Side-chain choices in a minibinder against a PAS domain-containing protein

How does a small helical protein grip a surface that is part charged and part greasy? At this site on a PAS domain-containing protein, glutamates and aspartates lie beside isoleucines, leucines and tyrosines. Covering nonpolar side chains usually helps an interface, while stripping water from charged ones carries a cost, and our 87-residue minibinder has to manage both. All structures and binding effects described here come from computed predictions, not from measurements.

Target sequence: MKDTKLRYGTLLQLVENAQDGIVVAEKEDHDTILIYVNPAFEKLTGYNADEILYQDCRFLQGSDTEPDAVKTIRSAIDTAKPVRTILKNYRKDGTSFWNELSVTPFYDEVDQLTYYIGIQKDVTEEVELKNQLEAAQAKIAELEKQLEAGKV

Starting binder sequence: SRKRFRNEMSYLVKSALKPLPPGEAEALADFADPIADEFAASEDREEAARRNDQLVAIAAEGGSGVEPLLARMRRAYEEFLEELDRE

Backbone model:
């Protein structure tokens, strides 16, 4: 059986052409510093790589970003453990989206540090559909309660 | 993209200087920042080389243990030269 190995350039193109946002970060004290972003991340967030690389990635969070999700991500980074969670992020133009973020640590022996691979999937449509279903179910439950009370 | 290289070099120099006493590290980082600006603004390879040499010399003040950061600086410098060639 012949082994097939992708060329380095082809492996790079897998990341560059991915539909989900892909970033690499490193931890500096309390900051998480972006050192790479792919084109899908730029498109998703509206930020150009030039304006965000080598800066803390918390710029995506807003006042209504879930505190528990933020704490979970911070804890995973501080302990070098993988994590996946959904949080509200904000694009450069101020519009929001729901980000299913996964963070995976890996140690780089050449650079002698742990990098963090972040994958961002826009799940806004899924979250909004779930919320619409829950709202409809709550309306049905309230109507059933009213109909039962009104019989008497 | 030139702002990315400016920020990358500034970050790597600051990282290399962290083992120094905070006052000395801050002073050297402040000295390096305008050199990082000049590096990213370089129009040819000779100018880029001079600014890179200055940044490397400053980063080396961080002492033993900076070699991984210096290697990252060399990679960034080589990438910058490739961008200059693309024009």
């Amino acid at each position: 059986m012949k082994d097939t190995k992708l060329r380095y350039g082809t492996l790079l193109q897998l990341v560059e052409n991915a539909q989900d946002g892909i970033v690499v970060a490193e931890k500096e004290d309390h900051d998480t510093i972006l050192i790479y972003v792919n084109p899908a991340f730029e498109k998703l967030t509206g930020y150009n790589a030039d304006e965000i690389l080598y800066q803390d990635c918390r710029f995506l969070q807003g006042s209504d970003t879930e505190p528990d999700a933020v704490k979970t991500i911070r804890s995973a980074i501080d302990t070098a453990k993988p994590v996946r969670t959904i949080l509200k992020n904000y694009r450069k133009d101020g519009t929001s989206f729901w980000n299913e973020l996964s963070v995976t640590p890996f140690y780089d022996e050449v650079d002698q540090l742990t990098y963090y691979i972040g994958i961002q999937k826009d799940v806004t449509e899924e979250v909004e559909l779930k919320n619409q279903l829950e709202a409809a179910q709550a309306k049905i439950a309230e109507l059933e309660k009213q109909l039962e009370a009104g019989k008497v | 993209s030139r702002k990315r290289f400016r920020n990358e070099m500034s970050y790597l120099v600051k990282s290399a200087l962290k083992p120094l006493p905070p006052g000395e590290a801050e002073a050297l980082a402040d000295f390096a920042d305008p050199i990082a600006d000049e590096f990213a603004a370089s129009e040819d390879r000779e100018e880029a080389a001079r600014r890179n040499d200055q940044l490397v010399a400053i980063a080396a003040e961080g002492g033993s243990g900076v070699e991984p950061l210096l290697a990252r600086m060399r990679r960034a410098y080589e990438e910058f030269l490739e961008e200059l060639d693309r024009e």

In the starting model, helices 1 and 4 of the binder face the target. Each round makes one mutation in the parent sequence, meaning the best design so far, and is judged against it.

Round 1. Q: Binder R4, on helix 1, rests against target D50. What's the verdict on R4I? A: Unfavourable, with weaker predicted binding, so the parent sequence stands. The variant has no reliable placement on the target. Losing a positive charge near D50 may matter in this sequence context, but no contacts can confirm that.

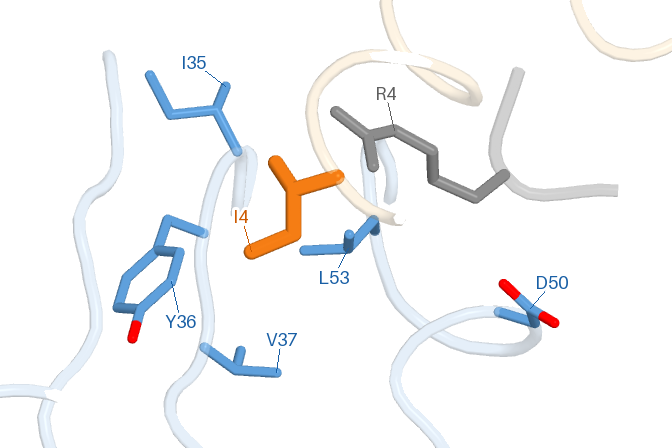
R4I laid onto the earlier design's pose near target D50 and L53, with the old side chain gray, the new one orange and target residues blue. In every panel, a dashed line is a polar contact in that particular model; some don't hold up in repeat predictions, and the text doesn't count them.

Round 2. Q: On helix 4, binder R75 forms a salt bridge with target D111. Judge the R75Y variant: does binding drop? A: Yes, it is predicted to drop, and R75 stays. How this variant would sit is uncertain, but a neutral tyrosine presumably cannot replace the charge pairing with aspartate.

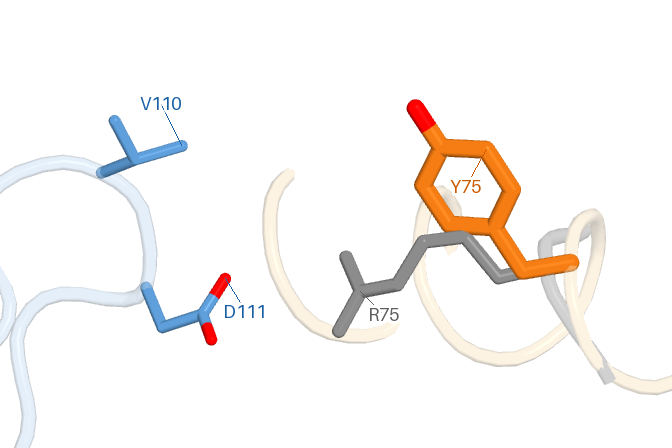
R75Y beside target V110 and D111.

Round 3. Q: Binder K18, on helix 1, makes salt bridges with target E28 and D29. Is binding preserved in the K18R variant? A: Yes, essentially preserved in the prediction, and the parent sequence keeps its lysine. Arginine lies against both acids and forms a salt bridge with E28, which suggests that either positive side chain can serve.

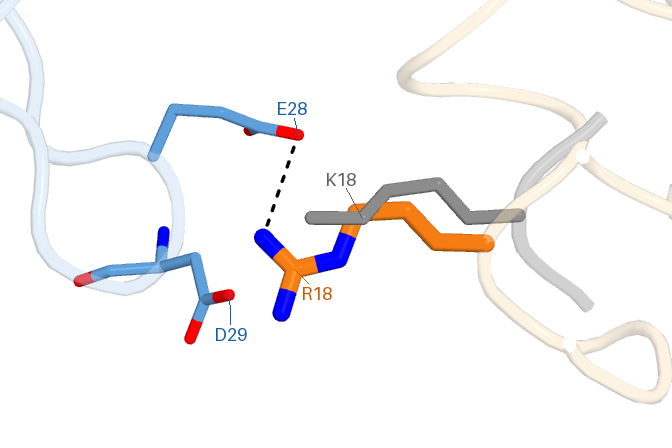
K18R with target E28 and D29.

Round 4. Q: Binder E8, on helix 1, lies against target Y54 and hydrogen-bonds to it. Would you expect E8R to destabilise the complex? A: Yes, it is predicted to be much less stable, so E8 stays. No trustworthy arrangement emerges. Arginine is longer and reverses the charge, and either change could spoil the fit beside the tyrosine.

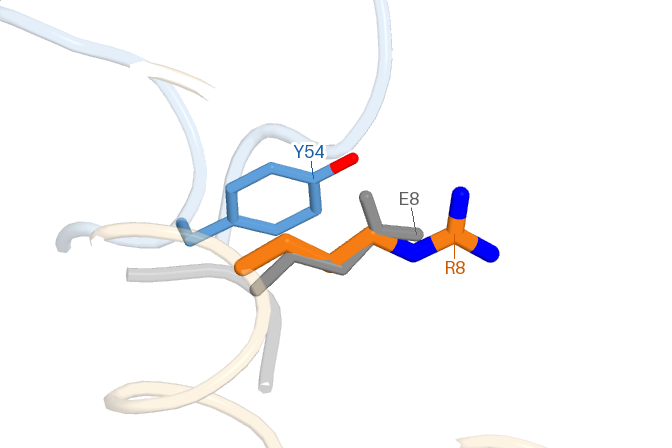
E8R next to target Y54.

Round 5. Q: From helix 4, binder R72 forms a salt bridge with target E26 and leans on D111. What's the verdict on R72V? A: Very unfavourable, with far weaker computed binding, and it is dropped. The binder can no longer be placed with confidence. Valine is short, uncharged and a poor helix former, so it probably cannot fill either of arginine's roles.

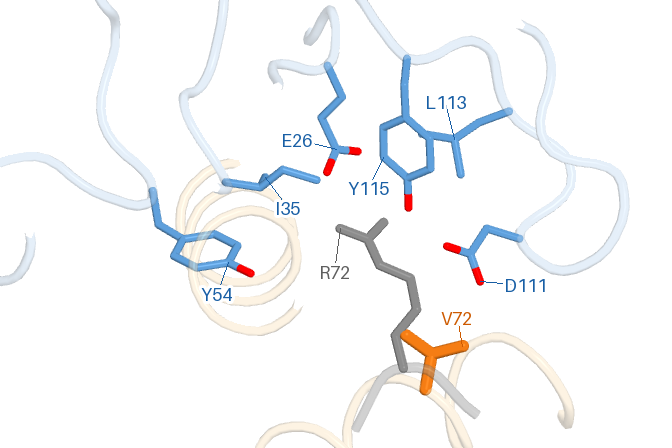
R72V laid onto the earlier design's pose, with target residues including E26, D111 and L113.

Round 6. Q: Binder N7, on helix 1, only grazes target D50, L53, Y54 and Q55. Judge the N7W variant: does binding drop? A: Yes, predicted binding drops steeply, and N7 remains. The bound geometry is unresolved. A plausible reading is that light contact does not mean spare room, and the bulky indole crowds the target.

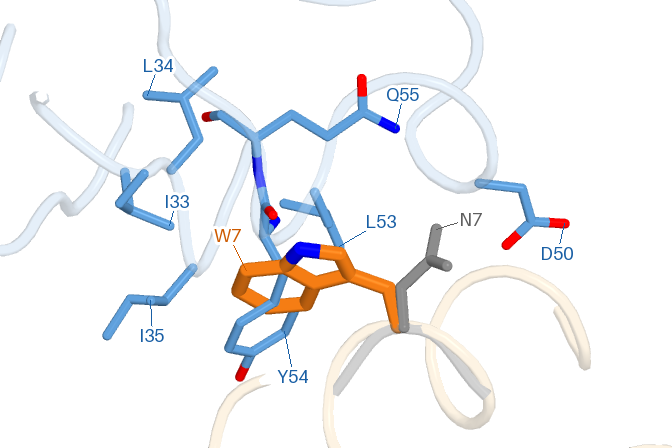
N7W laid onto the earlier design's pose, near target D50, L53, Y54 and Q55.

Round 7. Q: Binder F31, on helix 2, has no lasting contact with the target. Is binding preserved in the F31R variant? A: Preserved and improved, by prediction, so F31R enters the parent sequence. Arginine makes no lasting contact either, so the contacts do not explain the gain. An effect on the binder's own fold, or on its overall charge near an acidic site, is possible.

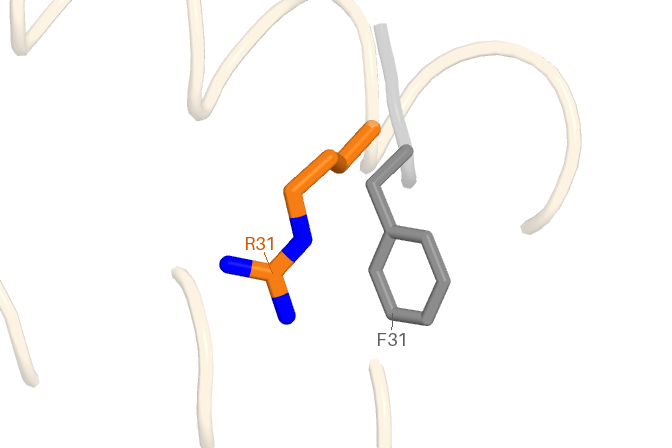
F31R, with no target residue close enough to be drawn.

Round 8. Q: Return to binder E8, which touches target Y54 and hydrogen-bonds to it. Would you expect E8L to destabilise the complex? A: Yes, the modelled complex is greatly destabilised, and glutamate is retained. No dependable binding mode is found. Leucine's side chain cannot hydrogen-bond, and its branched shape may fit too poorly against the ring to compensate.

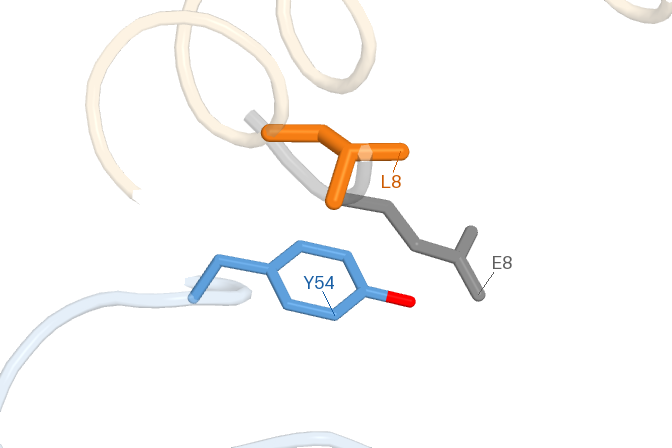
E8L next to target Y54.

Round 9. Q: Binder P68, on helix 4, sits against target Q112. What's the verdict on P68K? A: Unfavourable, with weaker binding expected, so proline stays. Lysine gains a hydrogen bond to Q112, but binder R72 loses its contact with target D111. An exposed hydrogen bond from a flexible side chain may be worth less than the local shape that proline sets.

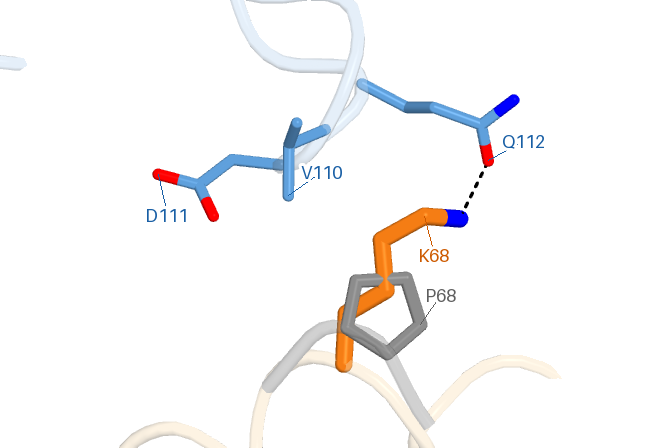
P68K with target V110, D111 and Q112.

Round 10. Q: Consider binder E8 and its hydrogen-bonded contact with target Y54 again. Is binding preserved in the E8M variant? A: Yes, computed binding is about the same, and the parent sequence is unchanged. Methionine lies against Y54 without the hydrogen bond. Like glutamate, it is of medium length and unbranched at the gamma carbon, so it may offer a fit that leucine and arginine do not. Negative charge appears dispensable here.

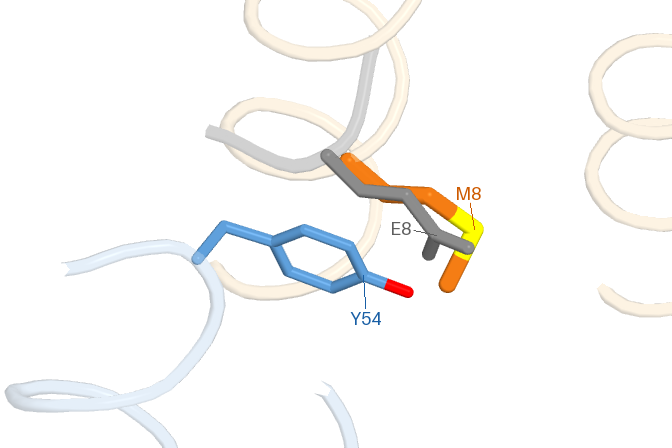
E8M next to target Y54.

Round 11. Q: Binder K18 rests on target E28 and pairs its charge with E28 and D29. Judge the K18Y variant: does binding drop? A: Yes, it drops in the prediction, and K18 is kept. Tyrosine hydrogen-bonds to D29, but the salt bridges go, as does the contact of binder P68 with target Q112. A neutral donor seems a poor substitute for a cation beside these acids.

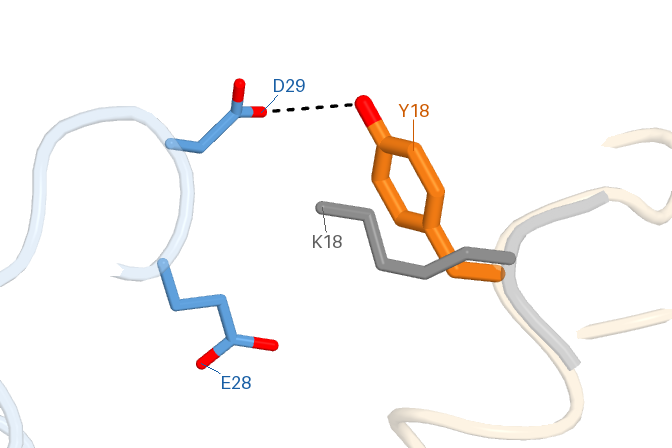
K18Y with target E28 and D29.

Round 12. Q: Binder R72 has its salt bridge to target E26 and its contact with D111. Would you expect R72N to destabilise the complex? A: Yes, lower stability is predicted, so arginine stays. Asparagine makes no persistent target contact, and the binder shifts. Binder R4 gains contact and a salt bridge with target D50, binder Y11 trades its packing against target E26 and I33 for I35, and binder K18 loses its bridge to target E28. R72 therefore seems to help hold the whole interface in register.

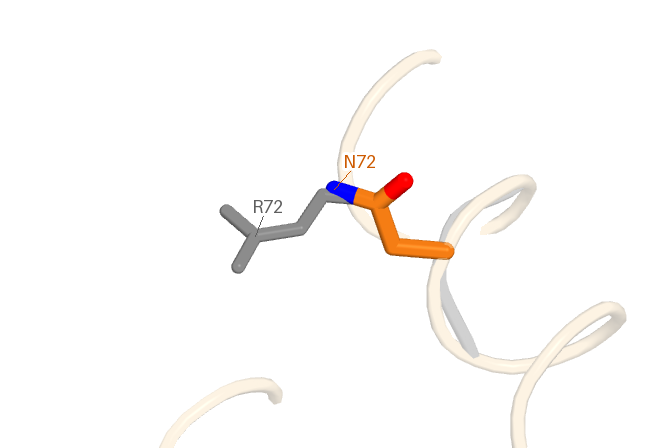
R72N with the old binder laid onto the new pose and no target residue close enough to be drawn.

Round 13. Q: Binder R75 is paired with the carboxylate of target D111. What's the verdict on R75I? A: Unfavourable, with weaker modelled binding, and it is set aside. Isoleucine does not settle against the target, and binder R72 slips off D111 too. With both an aromatic and an aliphatic replacement falling short, arginine's charge and reach are probably what count.

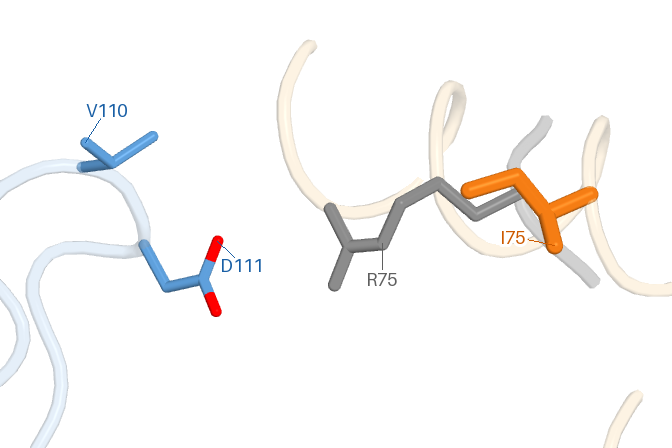
R75I beside target V110 and D111.

Round 14. Q: Binder S15, on helix 1, just brushes target E28. Judge the S15K variant: does binding drop? A: No, predicted binding climbs sharply, and S15K joins F31R in the parent sequence. Lysine forms a salt bridge with E28. About a helical turn from binder K18, it faces the same acidic patch, and likely supplies the length and charge that serine lacks.

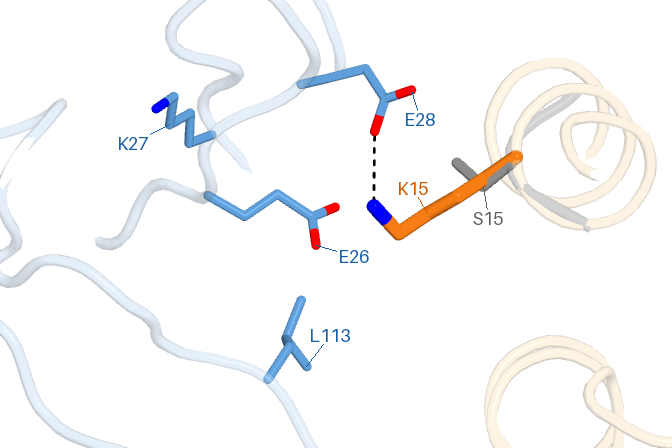
S15K among target E26, K27, E28 and L113.

Round 15. Q: With K15 now nearby, binder K18 still bridges to target E28 and D29. Is binding preserved in the K18M variant? A: No, it is predicted to be reduced, so both lysines stay. Methionine touches E28 but forms no salt bridge, and the backbone hydrogen bond from binder S1 to target D50 disappears. Since methionine roughly mimics lysine's shape, this points to charge as the useful feature, in line with K18R and K18Y.

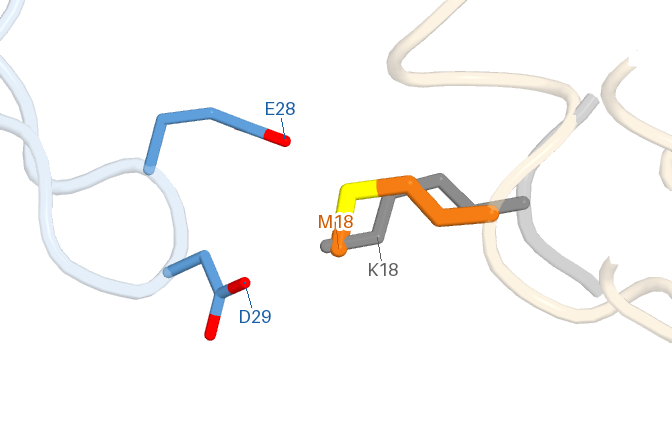
K18M with target E28 and D29.

Round 16. Q: Binder Y11, on helix 1, hydrogen-bonds to target E26 and nestles among E26, E28, I33 and Y54. Would you expect Y11K to destabilise the complex? A: Yes, a large loss of stability is predicted, and Y11 stays. The variant finds no convincing position. Despite the nearby acids, lysine probably cannot replace a ring that covers nonpolar surface while pointing a hydroxyl at E26.

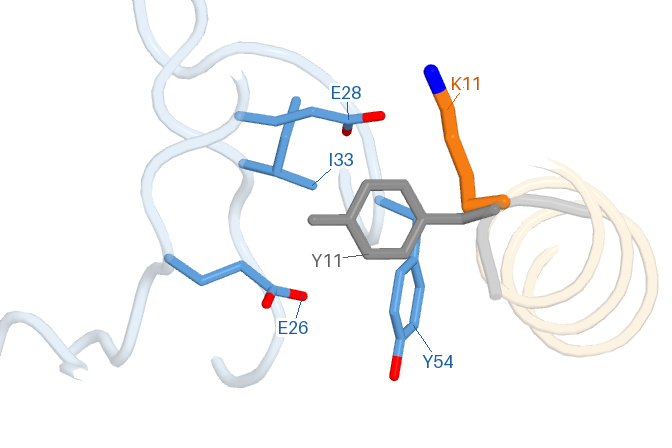
Y11K among target E26, E28, I33 and Y54.

Round 17. Q: In the current parent sequence, binder R4 lies against target L53. What's the verdict on R4I in this setting? A: Favourable: predicted binding improves, and the mutation is carried forward. Isoleucine fits against target A49, D50 and L53. Binder K3 gains contact with D50, while binder S1 loses its backbone hydrogen bond there. A compact hydrophobic side chain plausibly suits the alanine and leucine. The same mutation loses in round 1, so F31R, S15K or both apparently change what this position can accept, perhaps by steadying the binder on the target.

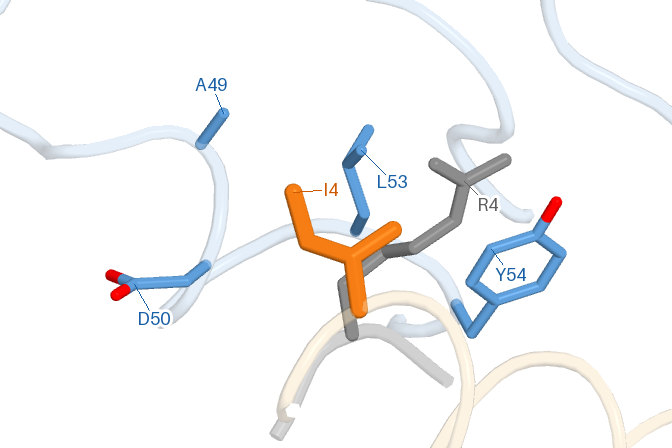
R4I with target A49, D50, L53 and Y54.

Round 18. Q: Binder P68 still rests against target Q112. Judge the P68D variant: does binding drop? A: Yes, it is computed to drop, and proline is retained. Aspartate also touches Q112, so the contacts leave the loss unexplained. Repulsion from target D111 may contribute, but since lysine also loses here, proline's rigid shape is the simpler guess.

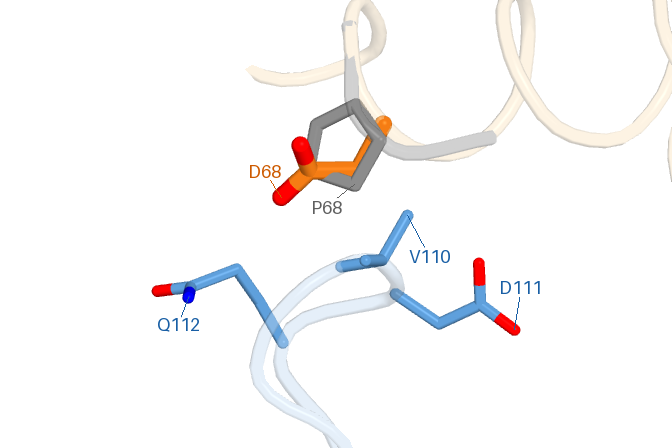
P68D with target V110, D111 and Q112.

The best design overall is the round 17 variant, which carries R4I, S15K and F31R. Its interface is modelled with confidence, and it is predicted to bind far better than the start.

Final binder sequence: SRKIFRNEMSYLVKKALKPLPPGEAEALADRADPIADEFAASEDREEAARRNDQLVAIAAEGGSGVEPLLARMRRAYEEFLEELDRE

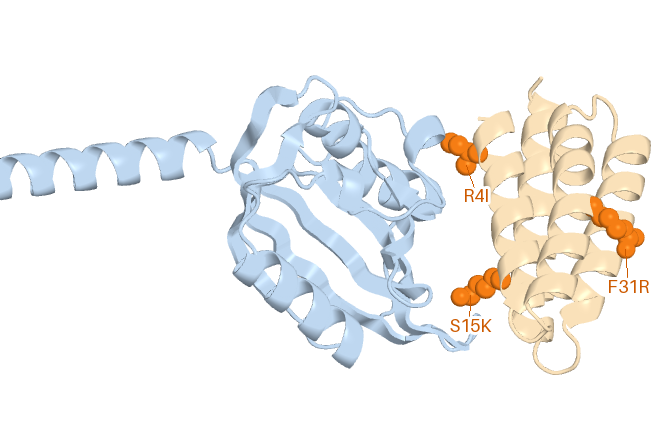
The whole final complex, with the target pale blue, the binder pale orange and the side chains that differ from the start as orange spheres.

So what does this target want from a binder? The predictions favour long, positive side chains facing its acids. In the final model, binder K15 pairs with target E26 and E28, K18 with E28 and D29, R72 with E26, and R75 with D111. Arginine serves about as well as lysine at 18, but every neutral replacement tried at 18, 72 or 75 weakens predicted binding.

Elsewhere, shape appears to matter more. The predictions favour tyrosine at binder position 11, against target E26, I33 and Y54, and glutamate or methionine at 8, against Y54. They prefer proline at 68, beside target Q112, and, once K15 and R31 are present, isoleucine at 4, against target A49, D50 and L53. Arginine is favoured over phenylalanine at 31, away from the interface.

The predictions argue against tryptophan at 7, leucine at 8 and aspartate at 68. They also argue against adding positive charge indiscriminately, since it fares worse at 8, 11 and 68. At this interface, a new cation looks most useful where it can reach a carboxylate without displacing a side chain that already fits.